# Antibody Fv mutations against an Actinomycetes putative quinol monooxygenase

The target, a putative quinol monooxygenase from Actinomycetes, possibly one domain of it: MPELAIWATLKVLPGQQEAAEKFFAFSREVLDSEPGTTSFFAVKIDDETYGIFDTFTDEEALKAHIDGPSGKEAVAGRVGTIFVGPPVITNSVVIERGSEGLRS

The starting Fv, numbered sequentially along each chain: VH: QVQLQQSGPELVRPGVSVKISCKGSGYTITFLAIHWVKQSHAESLEWIGVINLGDGISNYNQKFKDKATMTVDISSSTAYLELARLTSEDSAIYYCARHKGYKVFLAYWGQGTLVTVSS VL: DIVMTQTPKFLLVSAGDKVTITCKASQSIDNAVTWYQQKPGQSPKLLIYYADTRHTGVPDRFTGSGYGTDFTFTISTVQAEDLAVYFCQQTTVPPFTFGGGTKVEIK

Folding the sequences together gives this model.
Amino acid sequence: MPELAIWATLKVLPGQQEAAEKFFAFSREVLDSEPGTTSFFAVKIDDETYGIFDTFTDEEALKAHIDGPSGKEAVAGRVGTIFVGPPVITNSVVIERGSEGLRS
Amino acid sequence: QVQLQQSGPELVRPGVSVKISCKGSGYTITFLAIHWVKQSHAESLEWIGVINLGDGISNYNQKFKDKATMTVDISSSTAYLELARLTSEDSAIYYCARHKGYKVFLAYWGQGTLVTVSS
Amino acid sequence: DIVMTQTPKFLLVSAGDKVTITCKASQSIDNAVTWYQQKPGQSPKLLIYYADTRHTGVPDRFTGSGYGTDFTFTISTVQAEDLAVYFCQQTTVPPFTFGGGTKVEIK
Repeated sequence: MPELAIWATLKVLPGQQEAAEKFFAFSREVLDSEPGTTSFFAVKIDDETYGIFDTFTDEEALKAHIDGPSGKEAVAGRVGTIFVGPPVITNSVVIERGSEGLRS
Repeated sequence: QVQLQQSGPELVRPGVSVKISCKGSGYTITFLAIHWVKQSHAESLEWIGVINLGDGISNYNQKFKDKATMTVDISSSTAYLELARLTSEDSAIYYCARHKGYKVFLAYWGQGTLVTVSS
Repeated sequence: DIVMTQTPKFLLVSAGDKVTITCKASQSIDNAVTWYQQKPGQSPKLLIYYADTRHTGVPDRFTGSGYGTDFTFTISTVQAEDLAVYFCQQTTVPPFTFGGGTKVEIK
């Protein structure tokens, strides 16, 4: 079964960069209870925009993350306070992994 | 399902303050954002602001910055709207409302709280 | 702040008529418009989100369209129970402003 992934970008309200980064740090902590979430990257693209890339073992793991403490509802509850609007989200399938999967 | 229950009507004198409550229910209450909306008459809805019940972070419409204060009591899953130094222009129905996910904006609305300011 | 200019303010129609309501945003909001119905004595009810997507349980006669600044909400064949005030709201950036409302009455 191929790994699944989510690409998300989020616009952050002026002055809310620290709050956004604190939320992403909380998301990292949630991973301790999400064994099906295999990778998590939170990146700062610029002062207004952050990106999230997550990977999951299967659809059940993806759903557990989306329905979890840092998932869809948690992000939605911060639209208008931390985030300007809804995230732009793309679901995808992992076809290749670097460094850990390609070492020979 | 999510339900929003608001406190009852308020009849108050000019110059006092009033505090309206909005109690949320449903799974995952700590992620809710509660929006407050003023309805002065049947054809007038104004967005007051939004507050997150989990962390208390808020954002106000600048029009209401000096009139309204939003707070939360996380332990009781309750949001509050306090309106200060009331005048007749503050007489309105005040609604709390919440999103359903990030796409379905204000999907759930409380029943409204009528505030009447009279001398 | 983004101003949502909603027209018309009032419509008097017969059952079976087509109702068309427009909202014009003062700047582009892509498709981030939401439409609400408020029947007499009730709280607002969400009908359409993201310009054209019906909320669960909303009848097919309610449709929306538009992108950018110009948005349209349509009731294809109005029924007696559609007597209400209808509002648009932009949902792209706070403050999340509403249009001025359209009162629809049925003869």

All structures and outcomes here are model predictions rather than experimental results.

## Heavy-chain Y102F, light-chain P94Y

Heavy-chain Y to F at position 102 with light-chain P to Y at position 94: a far worse predicted binder. In the parent, the best design so far, Y102 in CDR-H3 lies against target K72, A76, P86, P87 and I89, while P94 in CDR-L3 meets target L13. The variant has no reliable pose. Replacing a rigid proline with a bulky ring may disturb CDR-L3, but the lost hydroxyl could also matter.

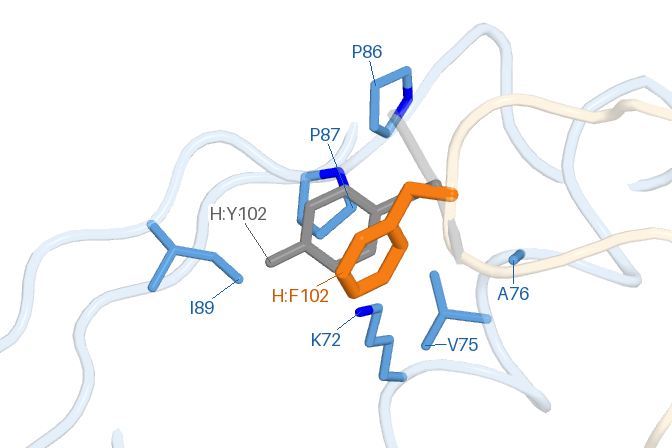
Heavy-chain Y102F near target K72, A76, P86 and I89, with the old side chain gray, the new one orange and target residues blue. Here and below, any dashes link polar atoms that lie close in one sampled model; a bond that most other predictions lack is treated as absent in the text.

## Heavy-chain D55P, light-chain P94L

With heavy-chain D to P at position 55 and light-chain P to L at position 94, predicted binding is greatly diminished. The parent's D55 in CDR-H2 forms a salt bridge with target R78, which proline cannot do. Leucine keeps position 94 hydrophobic but frees its backbone. Either could explain why the model finds no dependable pose.

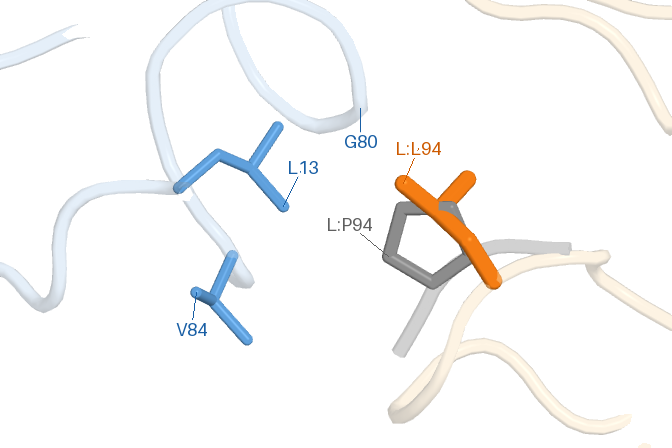
Light-chain P94L near target L13, G80 and V84.

## Heavy-chain V50F, N52R

Heavy-chain V to F at position 50 and N to R at position 52 send predicted affinity far down. In the parent's CDR-H2, V50 rests on target G80 and T81, and N52 hydrogen-bonds to the target G77 backbone. The variant's placement is uncertain. Both replacements are larger and may not fit so close to the target's main chain.

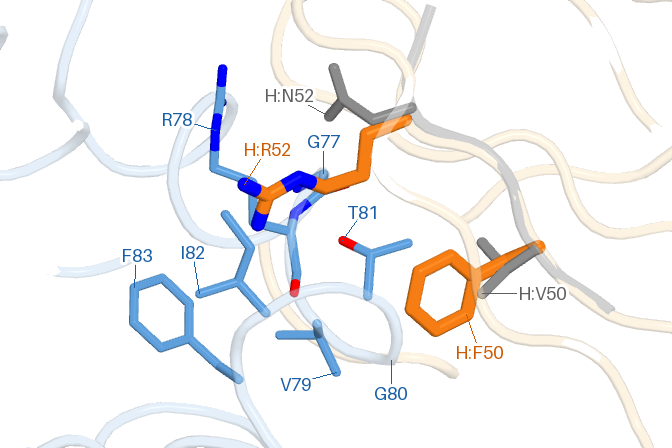
Heavy-chain N52R and V50F laid onto the parent's pose, with target G77 through F83.

## Heavy-chain Y102D, light-chain V93A

Heavy-chain Y to D at position 102 with light-chain V to A at position 93: a better predicted binder. D102 keeps only target K72 among the tyrosine's contacts, and A93 just grazes target V84, which valine packed against. Heavy-chain G101 also loses its backbone hydrogen bond to target E73.

These losses do not explain the gain. An acid may suit the positive K72, although no salt bridge appears. This variant becomes the parent.

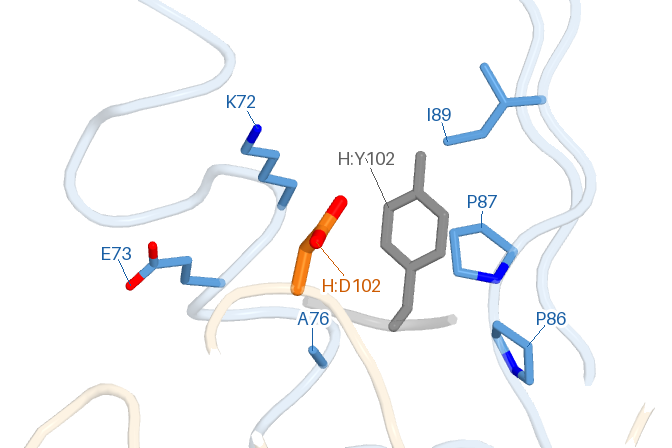
Heavy-chain Y102D near target K72, E73, A76 and P86.

## Heavy-chain N52S, S58D, N59G, D102E

The heavy chain takes N to S at position 52, S to D at position 58, N to G at position 59 and D to E at position 102, and modelled binding is much weaker. The two asparagines' hydrogen bonds to the backbone of target G77 and G80 disappear, and heavy-chain V50 loses target T81. E102 only brushes target K72 and its surroundings, while position 58 stays marginal. Serine and glycine probably lack the reach to anchor CDR-H2.

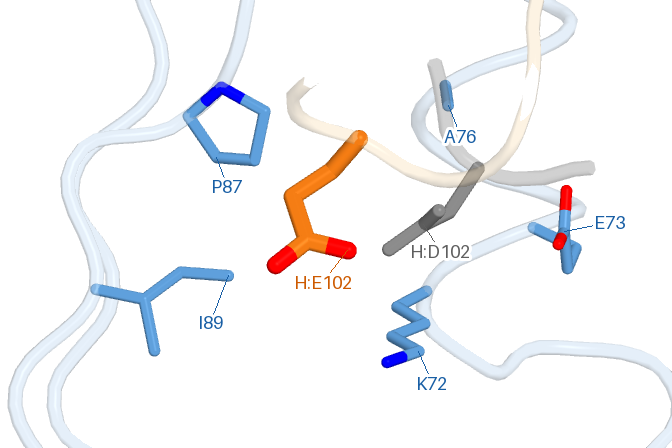
Heavy-chain D102E near target K72, E73, A76, P87 and I89.

## Heavy-chain F31E, N59F

After heavy-chain F to E at position 31 and N to F at position 59, predicted affinity drops sharply. F31 in CDR-H1 covered target P69, E73 and A74, whereas E31 holds no stable contact, perhaps repelled by E73. F59 trades the bond to target G80 for packing on target L13, P14 and Q16.

Heavy-chain S58 and H99 gain hydrogen bonds to target Q16 and V79, but heavy-chain A33 and H99 come off target G77, suggesting a shift away from the helix.

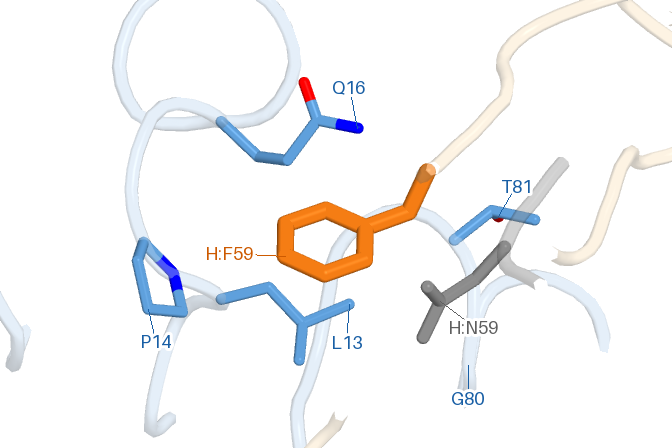
Heavy-chain N59F near target L13, P14, Q16, G80 and T81.

## Heavy-chain V104S, light-chain P94V

Heavy-chain V to S at position 104 with light-chain P to V at position 94: a much poorer binder in the model. In the parent, V104 packs against target V79, and P94 against target L13 and V84. No trustworthy pose emerges. Polar serine is probably a poor partner for V79, and valine lacks proline's backbone constraint.

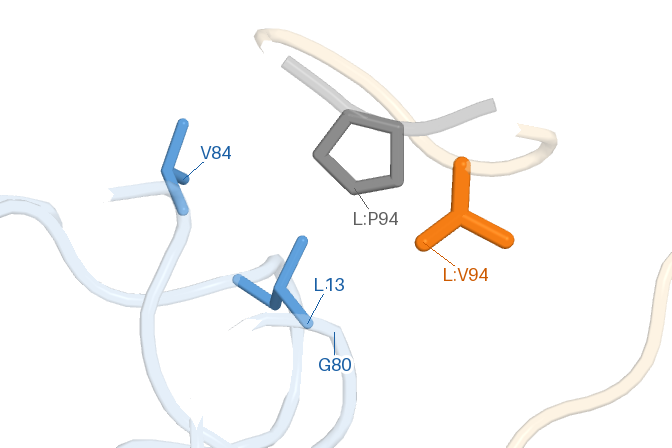
Light-chain P94V near target L13, G80 and V84.

## Heavy-chain F31Y, D102G

With heavy-chain F to Y at position 31 and D to G at position 102, predicted binding is diminished. Y31 retains target E73 and A74 but loses P69. G102 has no side chain to lay against target K72 and only skims it and A76. The thinner contact at either site may contribute, and the parent stays.

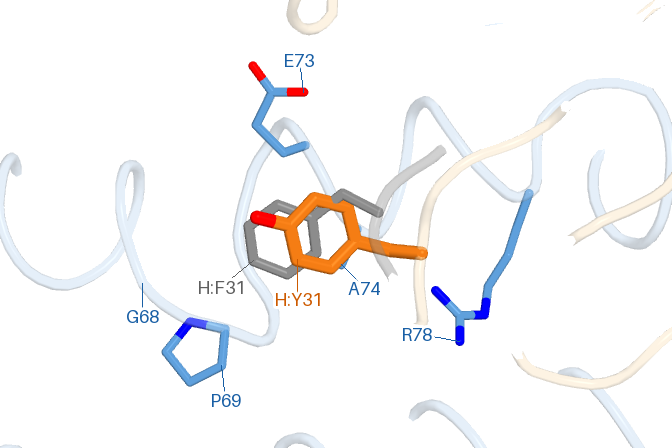
Heavy-chain F31Y near target P69, E73, A74 and R78.

## Heavy-chain D102G, light-chain T91K, T92N, F96R

Heavy-chain D to G at position 102 joins light-chain T to K at position 91, T to N at position 92 and F to R at position 96. Predicted affinity is far down. G102 again gives up packing on target K72. K91 loses a faint contact with target P86, and N92 remains peripheral.

R96 loses the ring's packing on target G80, and light-chain P94 slips off target V84. Two new positive charges probably suit this largely nonpolar loop poorly.

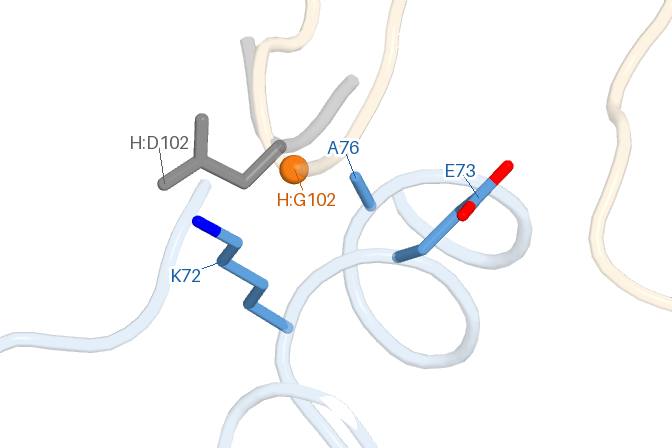
Heavy-chain D102G near target K72, E73 and A76.

## Heavy-chain A33G, G101R, D102G, light-chain D52S

Heavy-chain A to G at position 33, G to R at position 101 and D to G at position 102, with light-chain D to S at position 52: a far worse predicted binder. R101, replacing a glycine that hardly met the target, forms salt bridges with target D67 and E73. G33 and G102 exchange packing for backbone hydrogen bonds to target G77 and E73, respectively. Light-chain position 52 stays out of contact.

Light-chain P94 loses target V84, but the contacts otherwise look favorable and do not account for so large a fall.

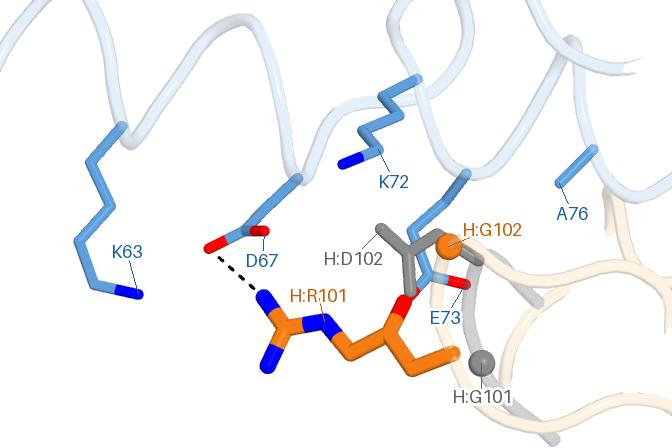
Heavy-chain G101R and D102G near target D67, K72 and E73.

## Heavy-chain F31K, A33Q, D55Q, S58N

The heavy chain takes F to K at position 31, A to Q at position 33, D to Q at position 55 and S to N at position 58, and computed binding is greatly reduced. K31 keeps the phenylalanine's contacts and bonds to the target G68 backbone. Q33 extends beyond target G77 to hydrogen-bond with target V79 and T81. N58 remains marginal.

Q55 bonds to target A19 and R78, but the salt bridge is gone, and light-chain P94 again loses target V84. Extra hydrogen bonds may not repay these losses or the cost of burying polar groups.

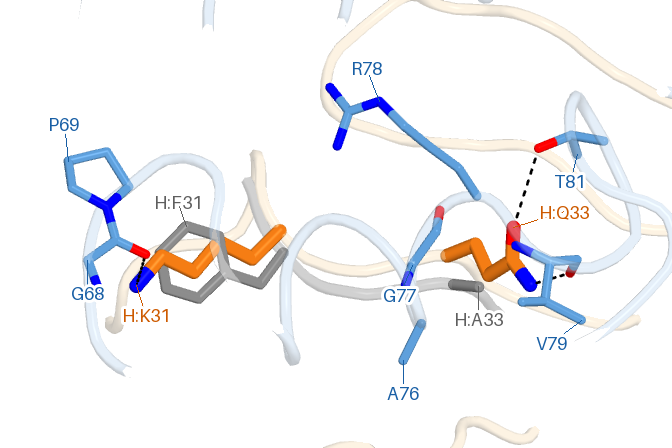
Heavy-chain F31K and A33Q near target G68, P69, G77, V79 and T81.

## Heavy-chain F31V, H99F

Heavy-chain F to V at position 31 and H to F at position 99 move predicted affinity up. V31 keeps target E73 and A74 while releasing P69. In CDR-H3, H99 lay against target A76 and G77, whereas F99 packs on target V79. A nonpolar ring plausibly suits that valine, though neither mutation is tested alone. Both carry forward into the new parent.

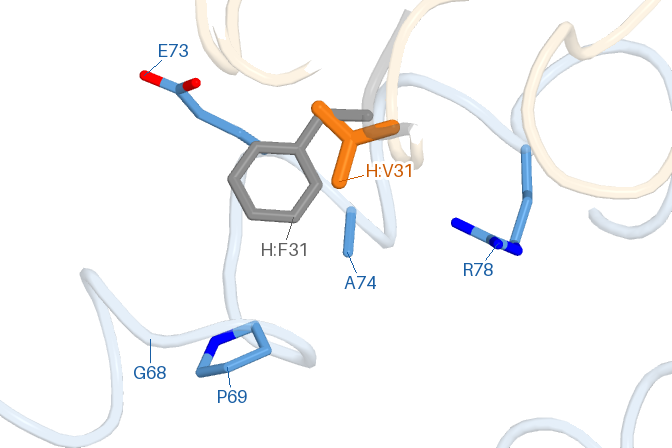
Heavy-chain F31V near target P69, E73, A74 and R78.

## Heavy-chain V31F, light-chain D52S

Heavy-chain V to F at position 31 with light-chain D to S at position 52: essentially no change in predicted binding. F31 regains target P69, and light-chain position 52 makes no lasting contact either way. Unless the two effects cancel, the P69 contact adds little, which points to heavy-chain F99 as the likelier source of the preceding gain. The parent keeps V31.

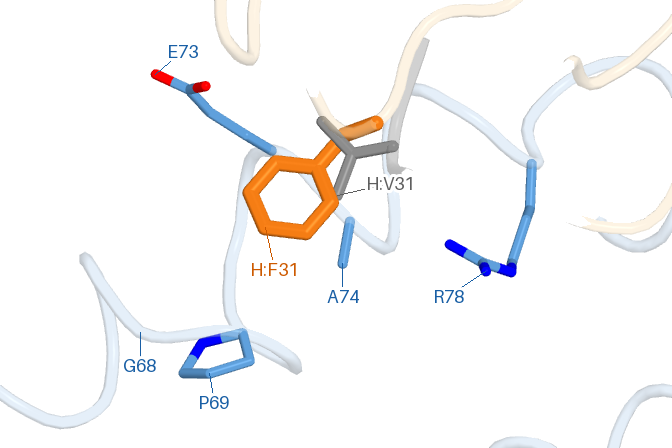
Heavy-chain V31F near target P69, E73, A74 and R78.

## Heavy-chain L32Y, I51Q, D102G, K103E

With heavy-chain L to Y at position 32, I to Q at position 51, D to G at position 102 and K to E at position 103, predicted binding is enhanced. Two positions that had no stable contact now engage the helix: Y32 hydrogen-bonds to target E73, and E103 forms a salt bridge with target K72. Position 51 still only grazes target T81.

G102 gives up packing on K72 and E73, and heavy-chain V31 and A33 lose target A74 and G77. Glycine at 102 previously appeared only in poorer variants, so it may be tolerated here because E103 takes over K72. All four mutations pass to the new parent.

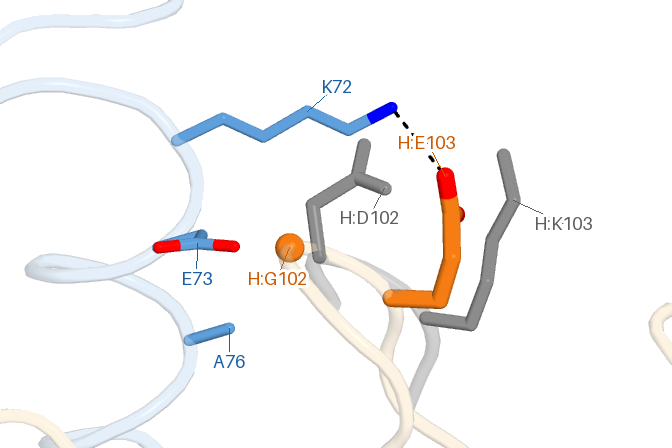
Heavy-chain D102G and K103E near target K72, E73 and A76.

## Heavy-chain V50N, light-chain P94L

After heavy-chain V to N at position 50 and light-chain P to L at position 94, predicted affinity falls steeply. N50 swaps packing on target G80 and T81 for a hydrogen bond to the G80 backbone, while heavy-chain N59 loses its own bond there. L94 keeps target L13 but not V84.

The salt bridge from heavy-chain E103 to target K72 and the packing of heavy-chain V104 on target V79 also vanish. New contacts with target Q16, A19 and G77 suggest a displaced Fv. The parent is retained.

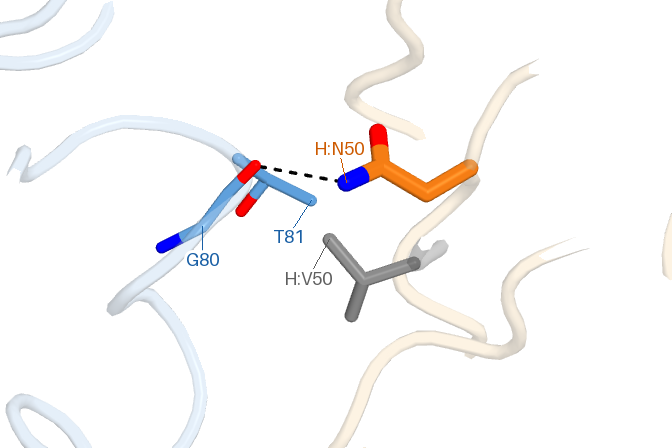
Heavy-chain V50N near target G80 and T81.

## The resulting design

The best design overall is the variant that introduces heavy-chain Y32 and E103. It differs from the start by heavy-chain V31, Y32, Q51, F99, G102 and E103, and light-chain A93. It is predicted to bind far better than the start, with a confidently modelled interface.

Its sequence: VH: QVQLQQSGPELVRPGVSVKISCKGSGYTITVYAIHWVKQSHAESLEWIGVQNLGDGISNYNQKFKDKATMTVDISSSTAYLELARLTSEDSAIYYCARFKGGEVFLAYWGQGTLVTVSS VL: DIVMTQTPKFLLVSAGDKVTITCKASQSIDNAVTWYQQKPGQSPKLLIYYADTRHTGVPDRFTGSGYGTDFTFTISTVQAEDLAVYFCQQTTAPPFTFGGGTKVEIK

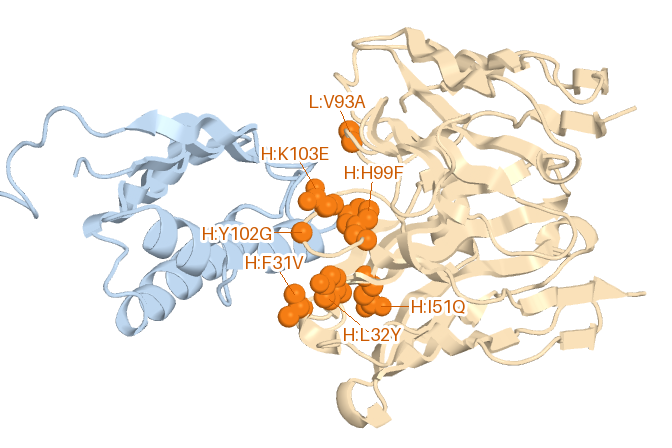
The final complex, with the target pale blue, the binder pale orange and side chains that differ from the start as orange spheres.

## What the target wants

Every variant combines mutations, so these preferences are inferences. Along the target helix, the predictions favor complementary polar groups: acids at heavy-chain 103 and 55 for target K72 and R78, and a tyrosine at heavy-chain 32 for target E73. Asparagines at heavy-chain 52 and 59 reach the backbone of target G77 and G80. Either valine or phenylalanine serves at heavy-chain 31, and 102 needs no aromatic ring.

Against the target loops, the predictions favor nonpolar side chains. Heavy-chain F99 and V104 meet target V79, heavy-chain V50 and I57 cover target G80 to I82, and light-chain F96 rests on G80. Light-chain P94 bridges target L13 and V84, and every variant replacing it fares far worse.

The predictions disfavor combinations that crowd CDR-H2, remove its asparagines or D55, put positive charges in CDR-L3, or make heavy-chain 50 or 104 polar. Added hydrogen bonds and salt bridges do not reliably help when existing loop contacts are lost.